A nanobody against an Fe-S metabolism associated protein

The target is an Fe-S metabolism associated domain-containing protein from a Marinimicrobia bacterium, and the chain used here may be a single domain of it. Its sequence is: MSIEENAKKLSEIKETFQLLSDSLDMISYLIDIGKKSHNMSDQEKTNDNIISGCTSKAWIIVSQLCDDEYYIKTDSDSHIVSGLLYILCLSINNQSKDYISSINAIDILHSIGLDGKITSQRTNGFLSAVQTLKERIN

The binder is a nanobody (VHH) of 118 residues, which starts as: QVQLVETGGGLVQAGGSLRLSCATSGFNLRLTKTGWYRQAPGKERELVASIEGISAINYADSVKGRFTISRDNAKNTISLEMNSLKPDDTAVYYCNIDDLLKDGGSNWGQGTQVTVSS

Residues are numbered sequentially along each chain, not by an antibody scheme. The site on the target spans helices and adjoining loops. It offers nonpolar side chains in Leu24, Ile27, Ile31 and Ile80, a polar stretch in Asp77, Ser78 and His79, and another running from Thr119 to Arg122. All structures and outcomes below are computed: a score of the predicted interface judges each candidate, and nothing is assayed.

Each candidate is made from the incumbent, the best design so far, and compared with it. The starting nanobody is the first incumbent.

The first candidate carries Asp103→Leu in CDR3. The aspartate lies against target Ser120 and hydrogen-bonds to both its side chain and its backbone. By the score, the candidate is inferior. It cannot be placed on the target with confidence, so its contacts are unknown. A leucine side chain cannot form hydrogen bonds, and their loss is the likely cost.

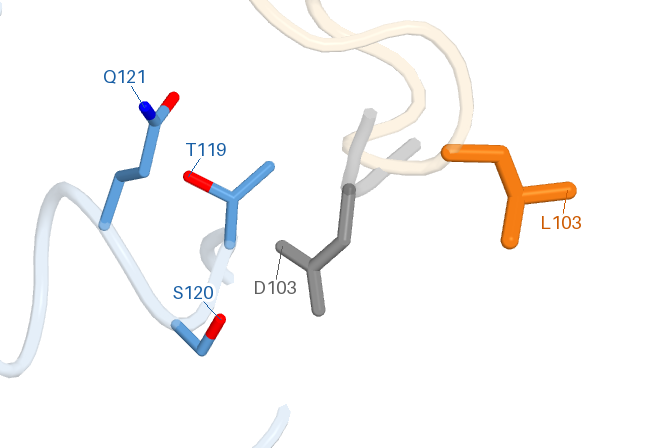
Asp103→Leu is laid onto the incumbent's pose, with the old side chain in gray, the new one in orange, and target Thr119, Ser120 and Gln121 in blue. Throughout, dashed lines are the polar contacts of just the one model drawn; the text follows the consensus of the predictions, so the two can differ.

In CDR2, Glu52→Ile replaces a glutamate that rests against target Ser78 and His79, hydrogen-bonding to the serine and to the histidine's backbone. This candidate is also inferior, and no reliable complex is predicted. The target has isoleucines nearby, but any nonpolar contact with them apparently fails to repay the loss of the carboxylate.

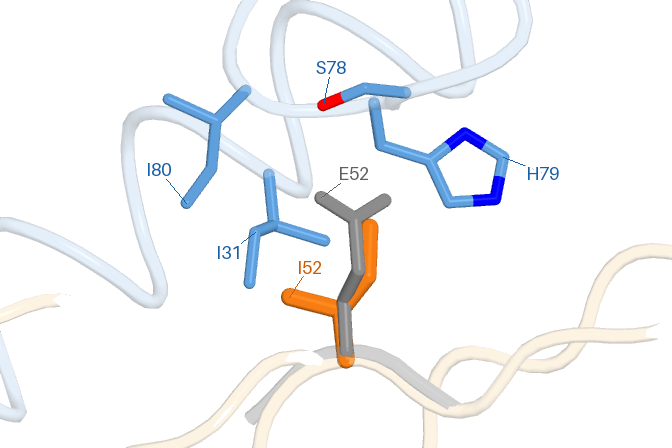
Glu52→Ile is overlaid on the incumbent's pose beside target Ile31, Ser78, His79 and Ile80.

Gly53→Ile puts a branched side chain on the next CDR2 residue, which only grazes target Ile31. The result is inferior to the incumbent, with an uncertain binding mode. There may be too little room for isoleucine, or the loop may need a backbone conformation that glycine adopts more easily.

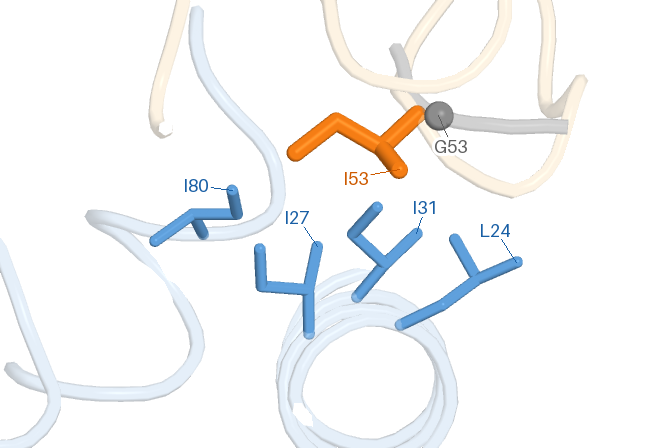
Gly53→Ile is superimposed on the incumbent's pose with target Leu24, Ile27, Ile31 and Ile80.

Binder Leu100, in CDR3, nestles against target Ile27 and Ile80, and the next substitution is Leu100→Asp. It proves inferior by the score and leaves the nanobody without a dependable placement. Although target Arg122 is close, an aspartate here would probably give up hydrophobic contact and press a charge against nonpolar side chains.

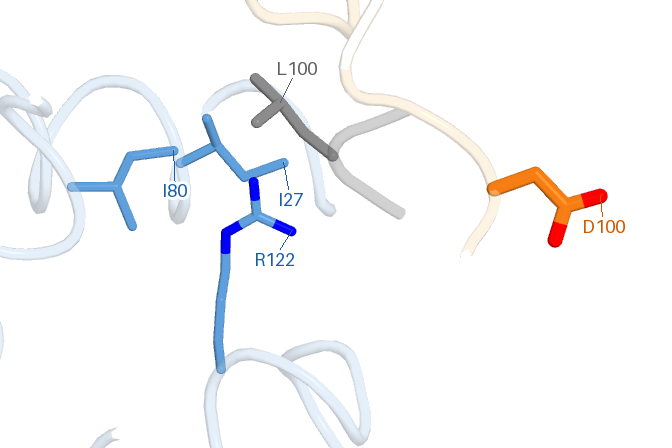
Leu100→Asp is laid onto the incumbent's pose among target Ile27, Ile80 and Arg122.

Asp98→Pro alters the CDR3 residue that forms a salt bridge with target Arg122. The candidate is inferior, and its interface cannot be modelled with confidence. Proline removes the charge and also restricts the backbone, so either effect could be responsible.

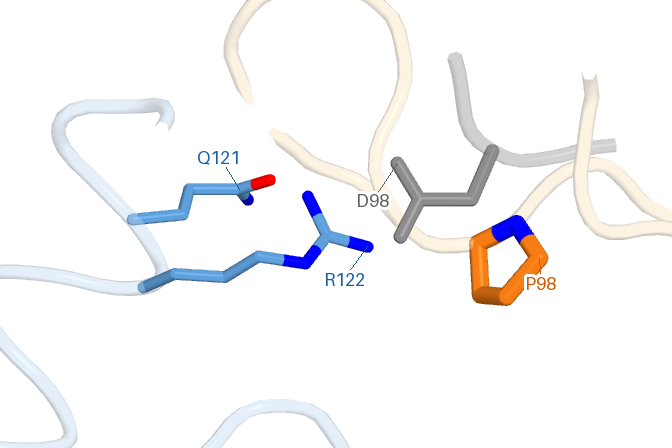
Asp98→Pro is overlaid on the incumbent's pose near target Gln121 and Arg122.

Asp98→Ser exchanges the same partner of target Arg122 for a small, neutral, polar residue. Again the score is inferior and the placement unsettled. Since serine lacks the backbone restrictions of proline, the missing charge is the simplest explanation for both results.

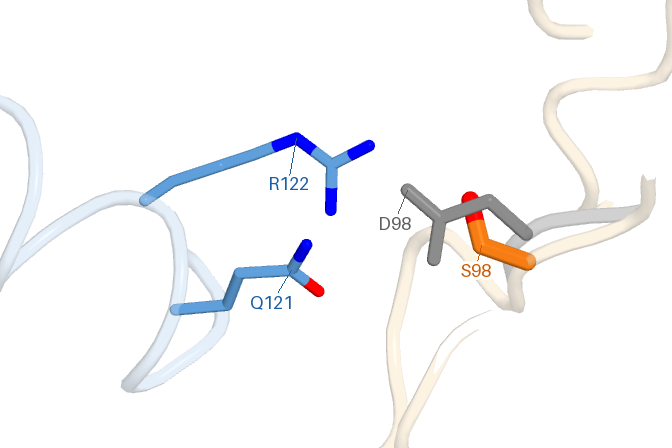
Asp98→Ser is shown with target Gln121 and Arg122.

With Asp103→Gln, the aspartate that hydrogen-bonds to target Ser120 becomes a longer, neutral amide. This candidate is inferior, and no trustworthy contacts emerge. Glutamine can form hydrogen bonds where leucine cannot, which suggests that polarity alone is insufficient and that reach or charge matters.

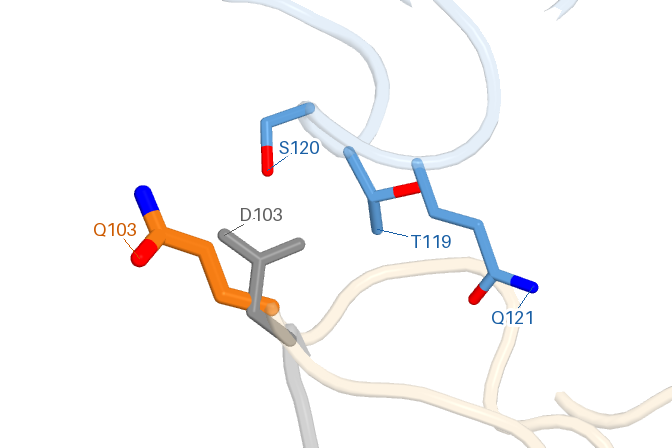
Asp103→Gln appears beside target Thr119, Ser120 and Gln121.

Asp103→Ser offers target Ser120 a short hydroxyl side chain in place of the carboxylate. The score marks it as inferior, and the complex is poorly defined. Serine may fall short of the target, or be unable to engage side chain and backbone together as aspartate does.

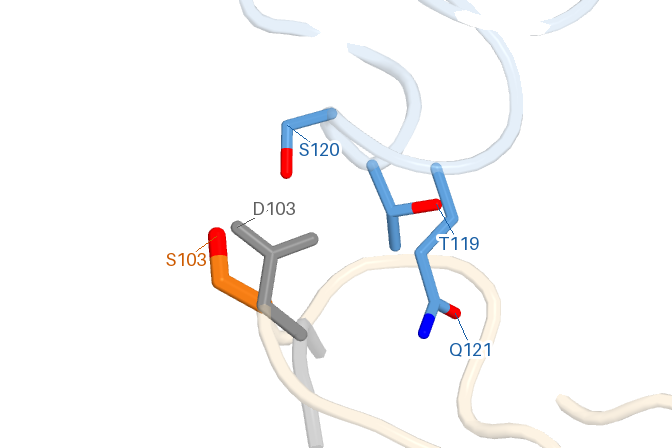
Asp103→Ser is drawn with target Thr119, Ser120 and Gln121.

The next candidate combines Gly53→Val with Asp99→Tyr. The glycine brushes target Ile31, while the CDR3 aspartate makes only marginal contact with target Thr119 and Arg122. Together the substitutions are inferior to the incumbent, and they yield no convincing pose. Valine could meet the same difficulty as isoleucine at position 53, but its effect cannot be separated from that of the tyrosine.

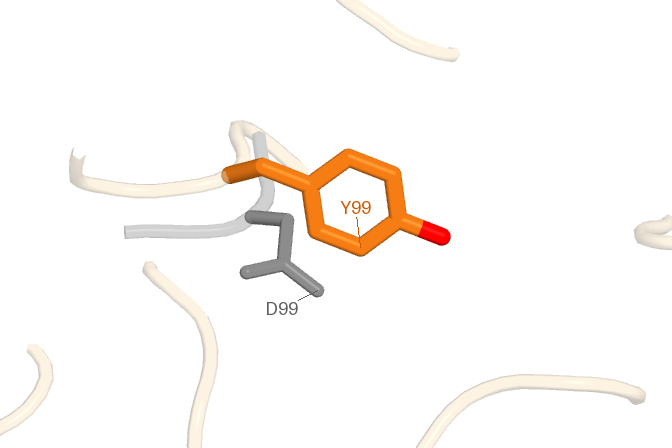
Asp99→Tyr is laid onto the incumbent's pose, with no target residue close enough to be drawn.

Asp103→Gly removes altogether the side chain that bonds to target Ser120. The outcome is inferior by the score, with the nanobody's position again in doubt. Glycine cannot crowd the site, so bulk is not a common explanation at this position. Leucine, glutamine, serine and glycine all lack the carboxylate, which seems to be what this part of the target favors.

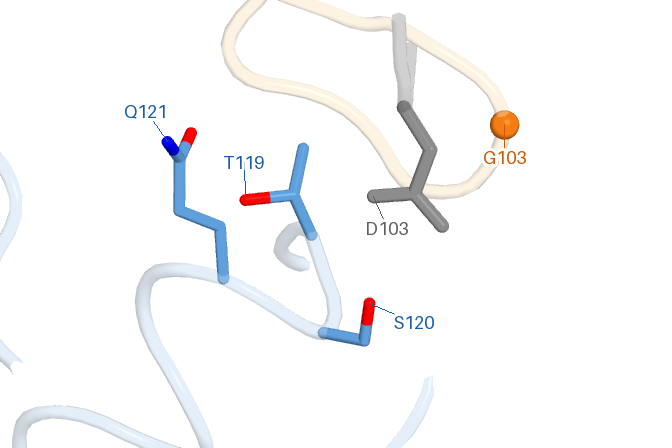
Asp103→Gly is shown against target Thr119, Ser120 and Gln121.

Arg30→Gly and Asp98→Glu come as a pair. The CDR1 arginine lightly touches target Leu24, and the aspartate makes the salt bridge to target Arg122. This candidate is inferior, and its contacts cannot be assigned reliably. Glutamate keeps the charge but may carry it too far out. Equally, glycine may loosen CDR1, and neither cause is isolated.

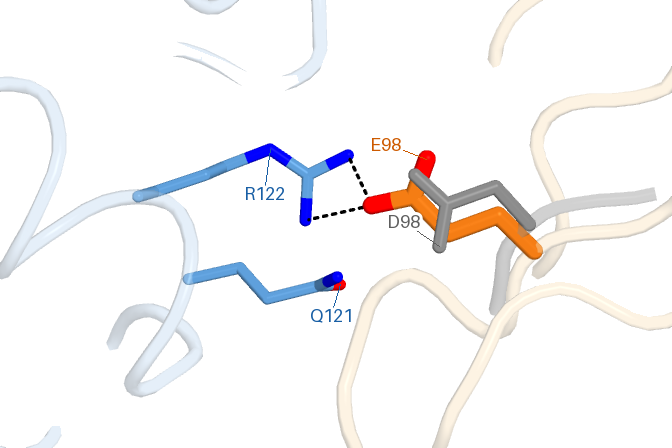
Asp98→Glu appears with target Gln121 and Arg122.

Lys33→Arg changes the CDR1 residue that forms a salt bridge with target Asp77. The candidate is far superior by the score and becomes the incumbent. Arginine keeps the salt bridge, adds a hydrogen bond to the backbone of Asp77, and lies against target Ser78. Its flat guanidinium group donates hydrogen bonds in several directions, which probably lets it engage more of this loop than the single amino group of lysine can.

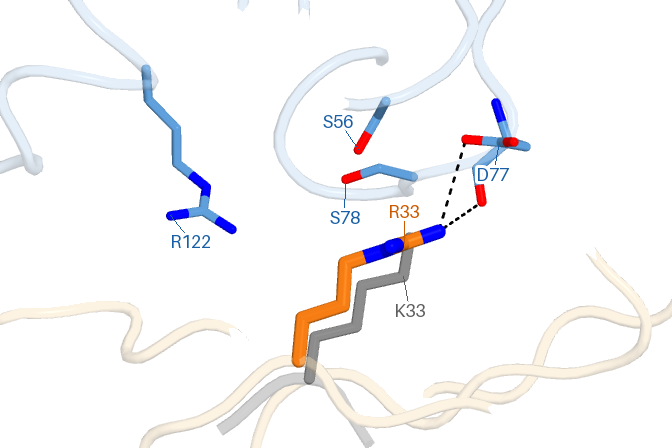
Lys33→Arg is shown among target Ser56, Asp77, Ser78 and Arg122.

On that background, Leu31→Asn replaces a CDR1 leucine in hydrophobic contact with target Leu24. The result is superior, and Asn31 is carried forward with Arg33. The asparagine only skims Leu24, and packing is also lost between binder Ala56 and target His79 and between binder Leu101 and target Ile27. These contacts do not explain the gain.

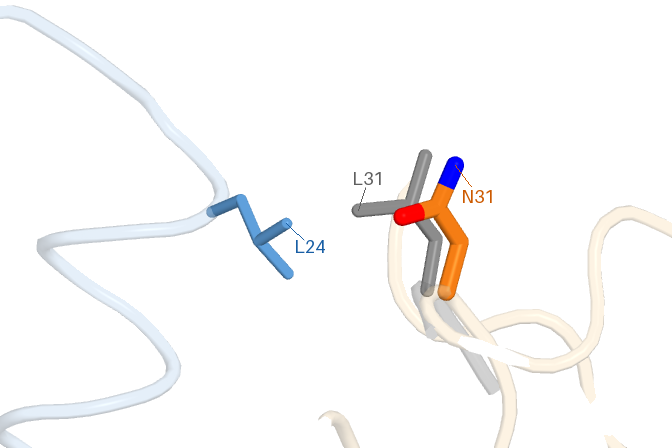
Leu31→Asn is drawn next to target Leu24.

Ser55→Asp and Ala56→Gly alter neighboring residues of CDR2. The serine has no consistent contact with the target, and the alanine is only just in touch with target Ile31, Lys35 and His79. By the score this pair is superior, and both substitutions join the incumbent. Asp55 forms a salt bridge with target Lys35 and also hydrogen-bonds to it through the binder's backbone, while Gly56 keeps the faint contacts of the alanine. Elsewhere, binder Arg33 retains its salt bridge but gives up its bond to the backbone of target Asp77 and its packing against Ser78. The new charge pair is a plausible source of the gain, though glycine may help the loop turn toward the lysine, and neither substitution is tested alone.

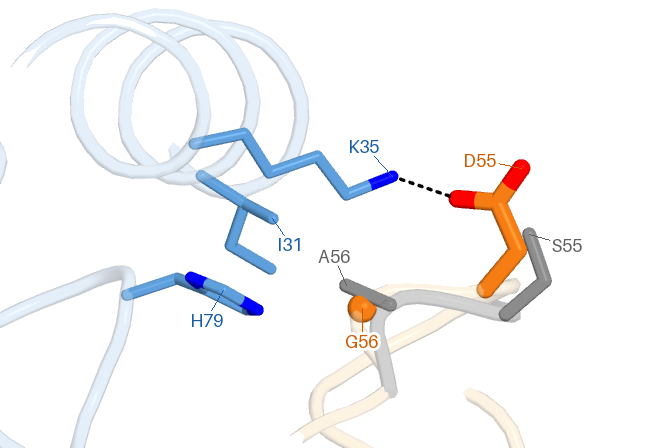
Ser55→Asp and Ala56→Gly are shown with target Ile31, Lys35 and His79.

Arg33→Lys restores the original residue at a position where arginine now holds just the salt bridge to target Asp77. The reversion is inferior, so arginine stays. In this setting the lysine hydrogen-bonds to target Ser56 and does not pair with Asp77. Arginine is thus preferred in both backgrounds, perhaps because its longer reach and broader charged group meet the aspartate more readily.

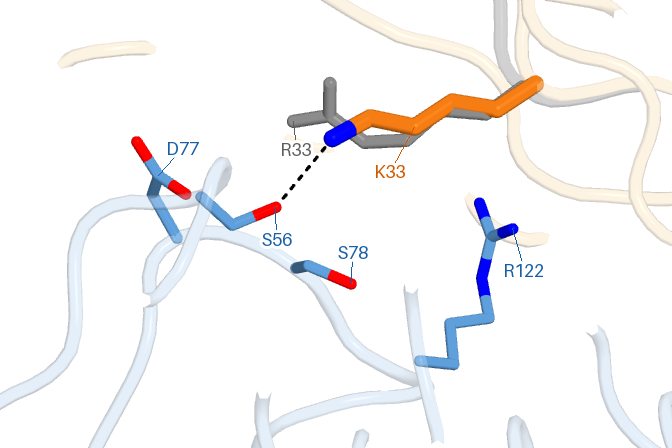
Arg33→Lys appears among target Ser56, Asp77, Ser78 and Arg122.

Asp55→Trp and Asn58→Tyr bring aromatic rings into CDR2. The aspartate has its salt bridge and backbone hydrogen bond to target Lys35, and the asparagine hydrogen-bonds to the backbone of target Asp77. The candidate is far inferior to the incumbent, and no credible complex is predicted. Losing the charge pair, disturbing the asparagine's bond and adding bulk could all contribute, in shares that this double substitution does not reveal.

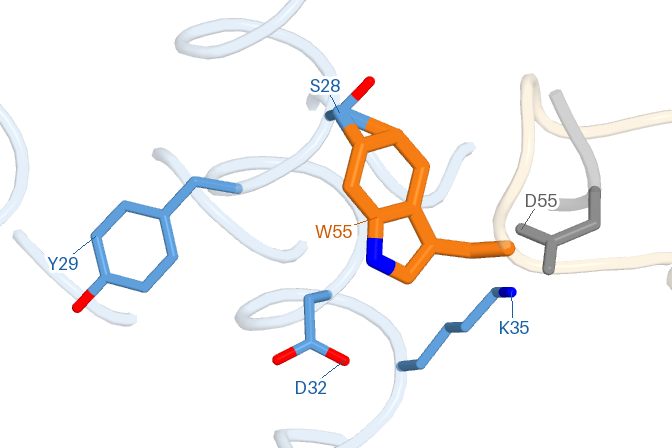
Asp55→Trp is drawn with target Ser28, Tyr29, Asp32 and Lys35.

The best design overall carries Leu31→Asn, Lys33→Arg, Ser55→Asp and Ala56→Gly. It is far superior to the starting nanobody by the score, and its interface is predicted with confidence. Its sequence is: QVQLVETGGGLVQAGGSLRLSCATSGFNLRNTRTGWYRQAPGKERELVASIEGIDGINYADSVKGRFTISRDNAKNTISLEMNSLKPDDTAVYYCNIDDLLKDGGSNWGQGTQVTVSS

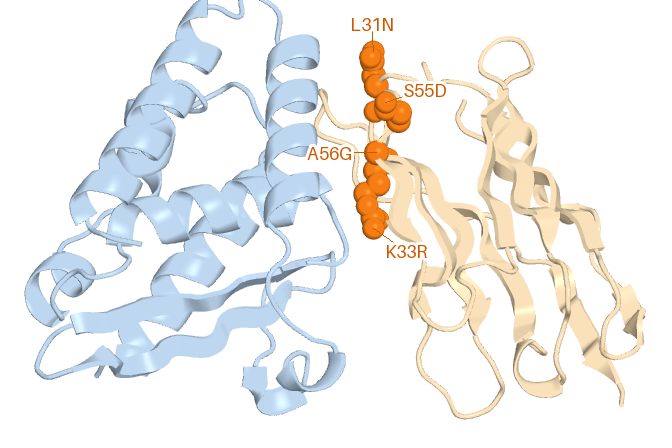
The final complex is shown whole, with the target in pale blue, the binder in pale orange, and the side chains that differ from the start as orange spheres.

Against this target, the predictions favor well-placed charged groups around a small hydrophobic contact. On the binder, position 33 does better with arginine than lysine opposite target Asp77. Asp98 answers target Arg122, and Asp55, introduced together with Gly56, answers target Lys35. Carboxylates are also favored where the partner is neutral, with Glu52 bonding to target Ser78 and the backbone of His79, and Asp103 to target Ser120. Binder Leu100 supplies the nonpolar contact with target Ile80. Asparagine is preferred to leucine at binder position 31, for reasons the contacts leave open.

The modelled interface also includes binder Leu47 and Asn58 at target Asp77, the backbone of binder Ile57 at target His79, and binder Leu101 at target Ser23, although none of these is varied alone. Binder Asp61 remains near the like charge of target Asp42, with untested effect. The predictions disfavor removing the carboxylates at binder positions 52, 98 and 103, putting an acid at 100, replacing Gly53 with a bulky branched residue, and placing large aromatics at 55 and 58 together.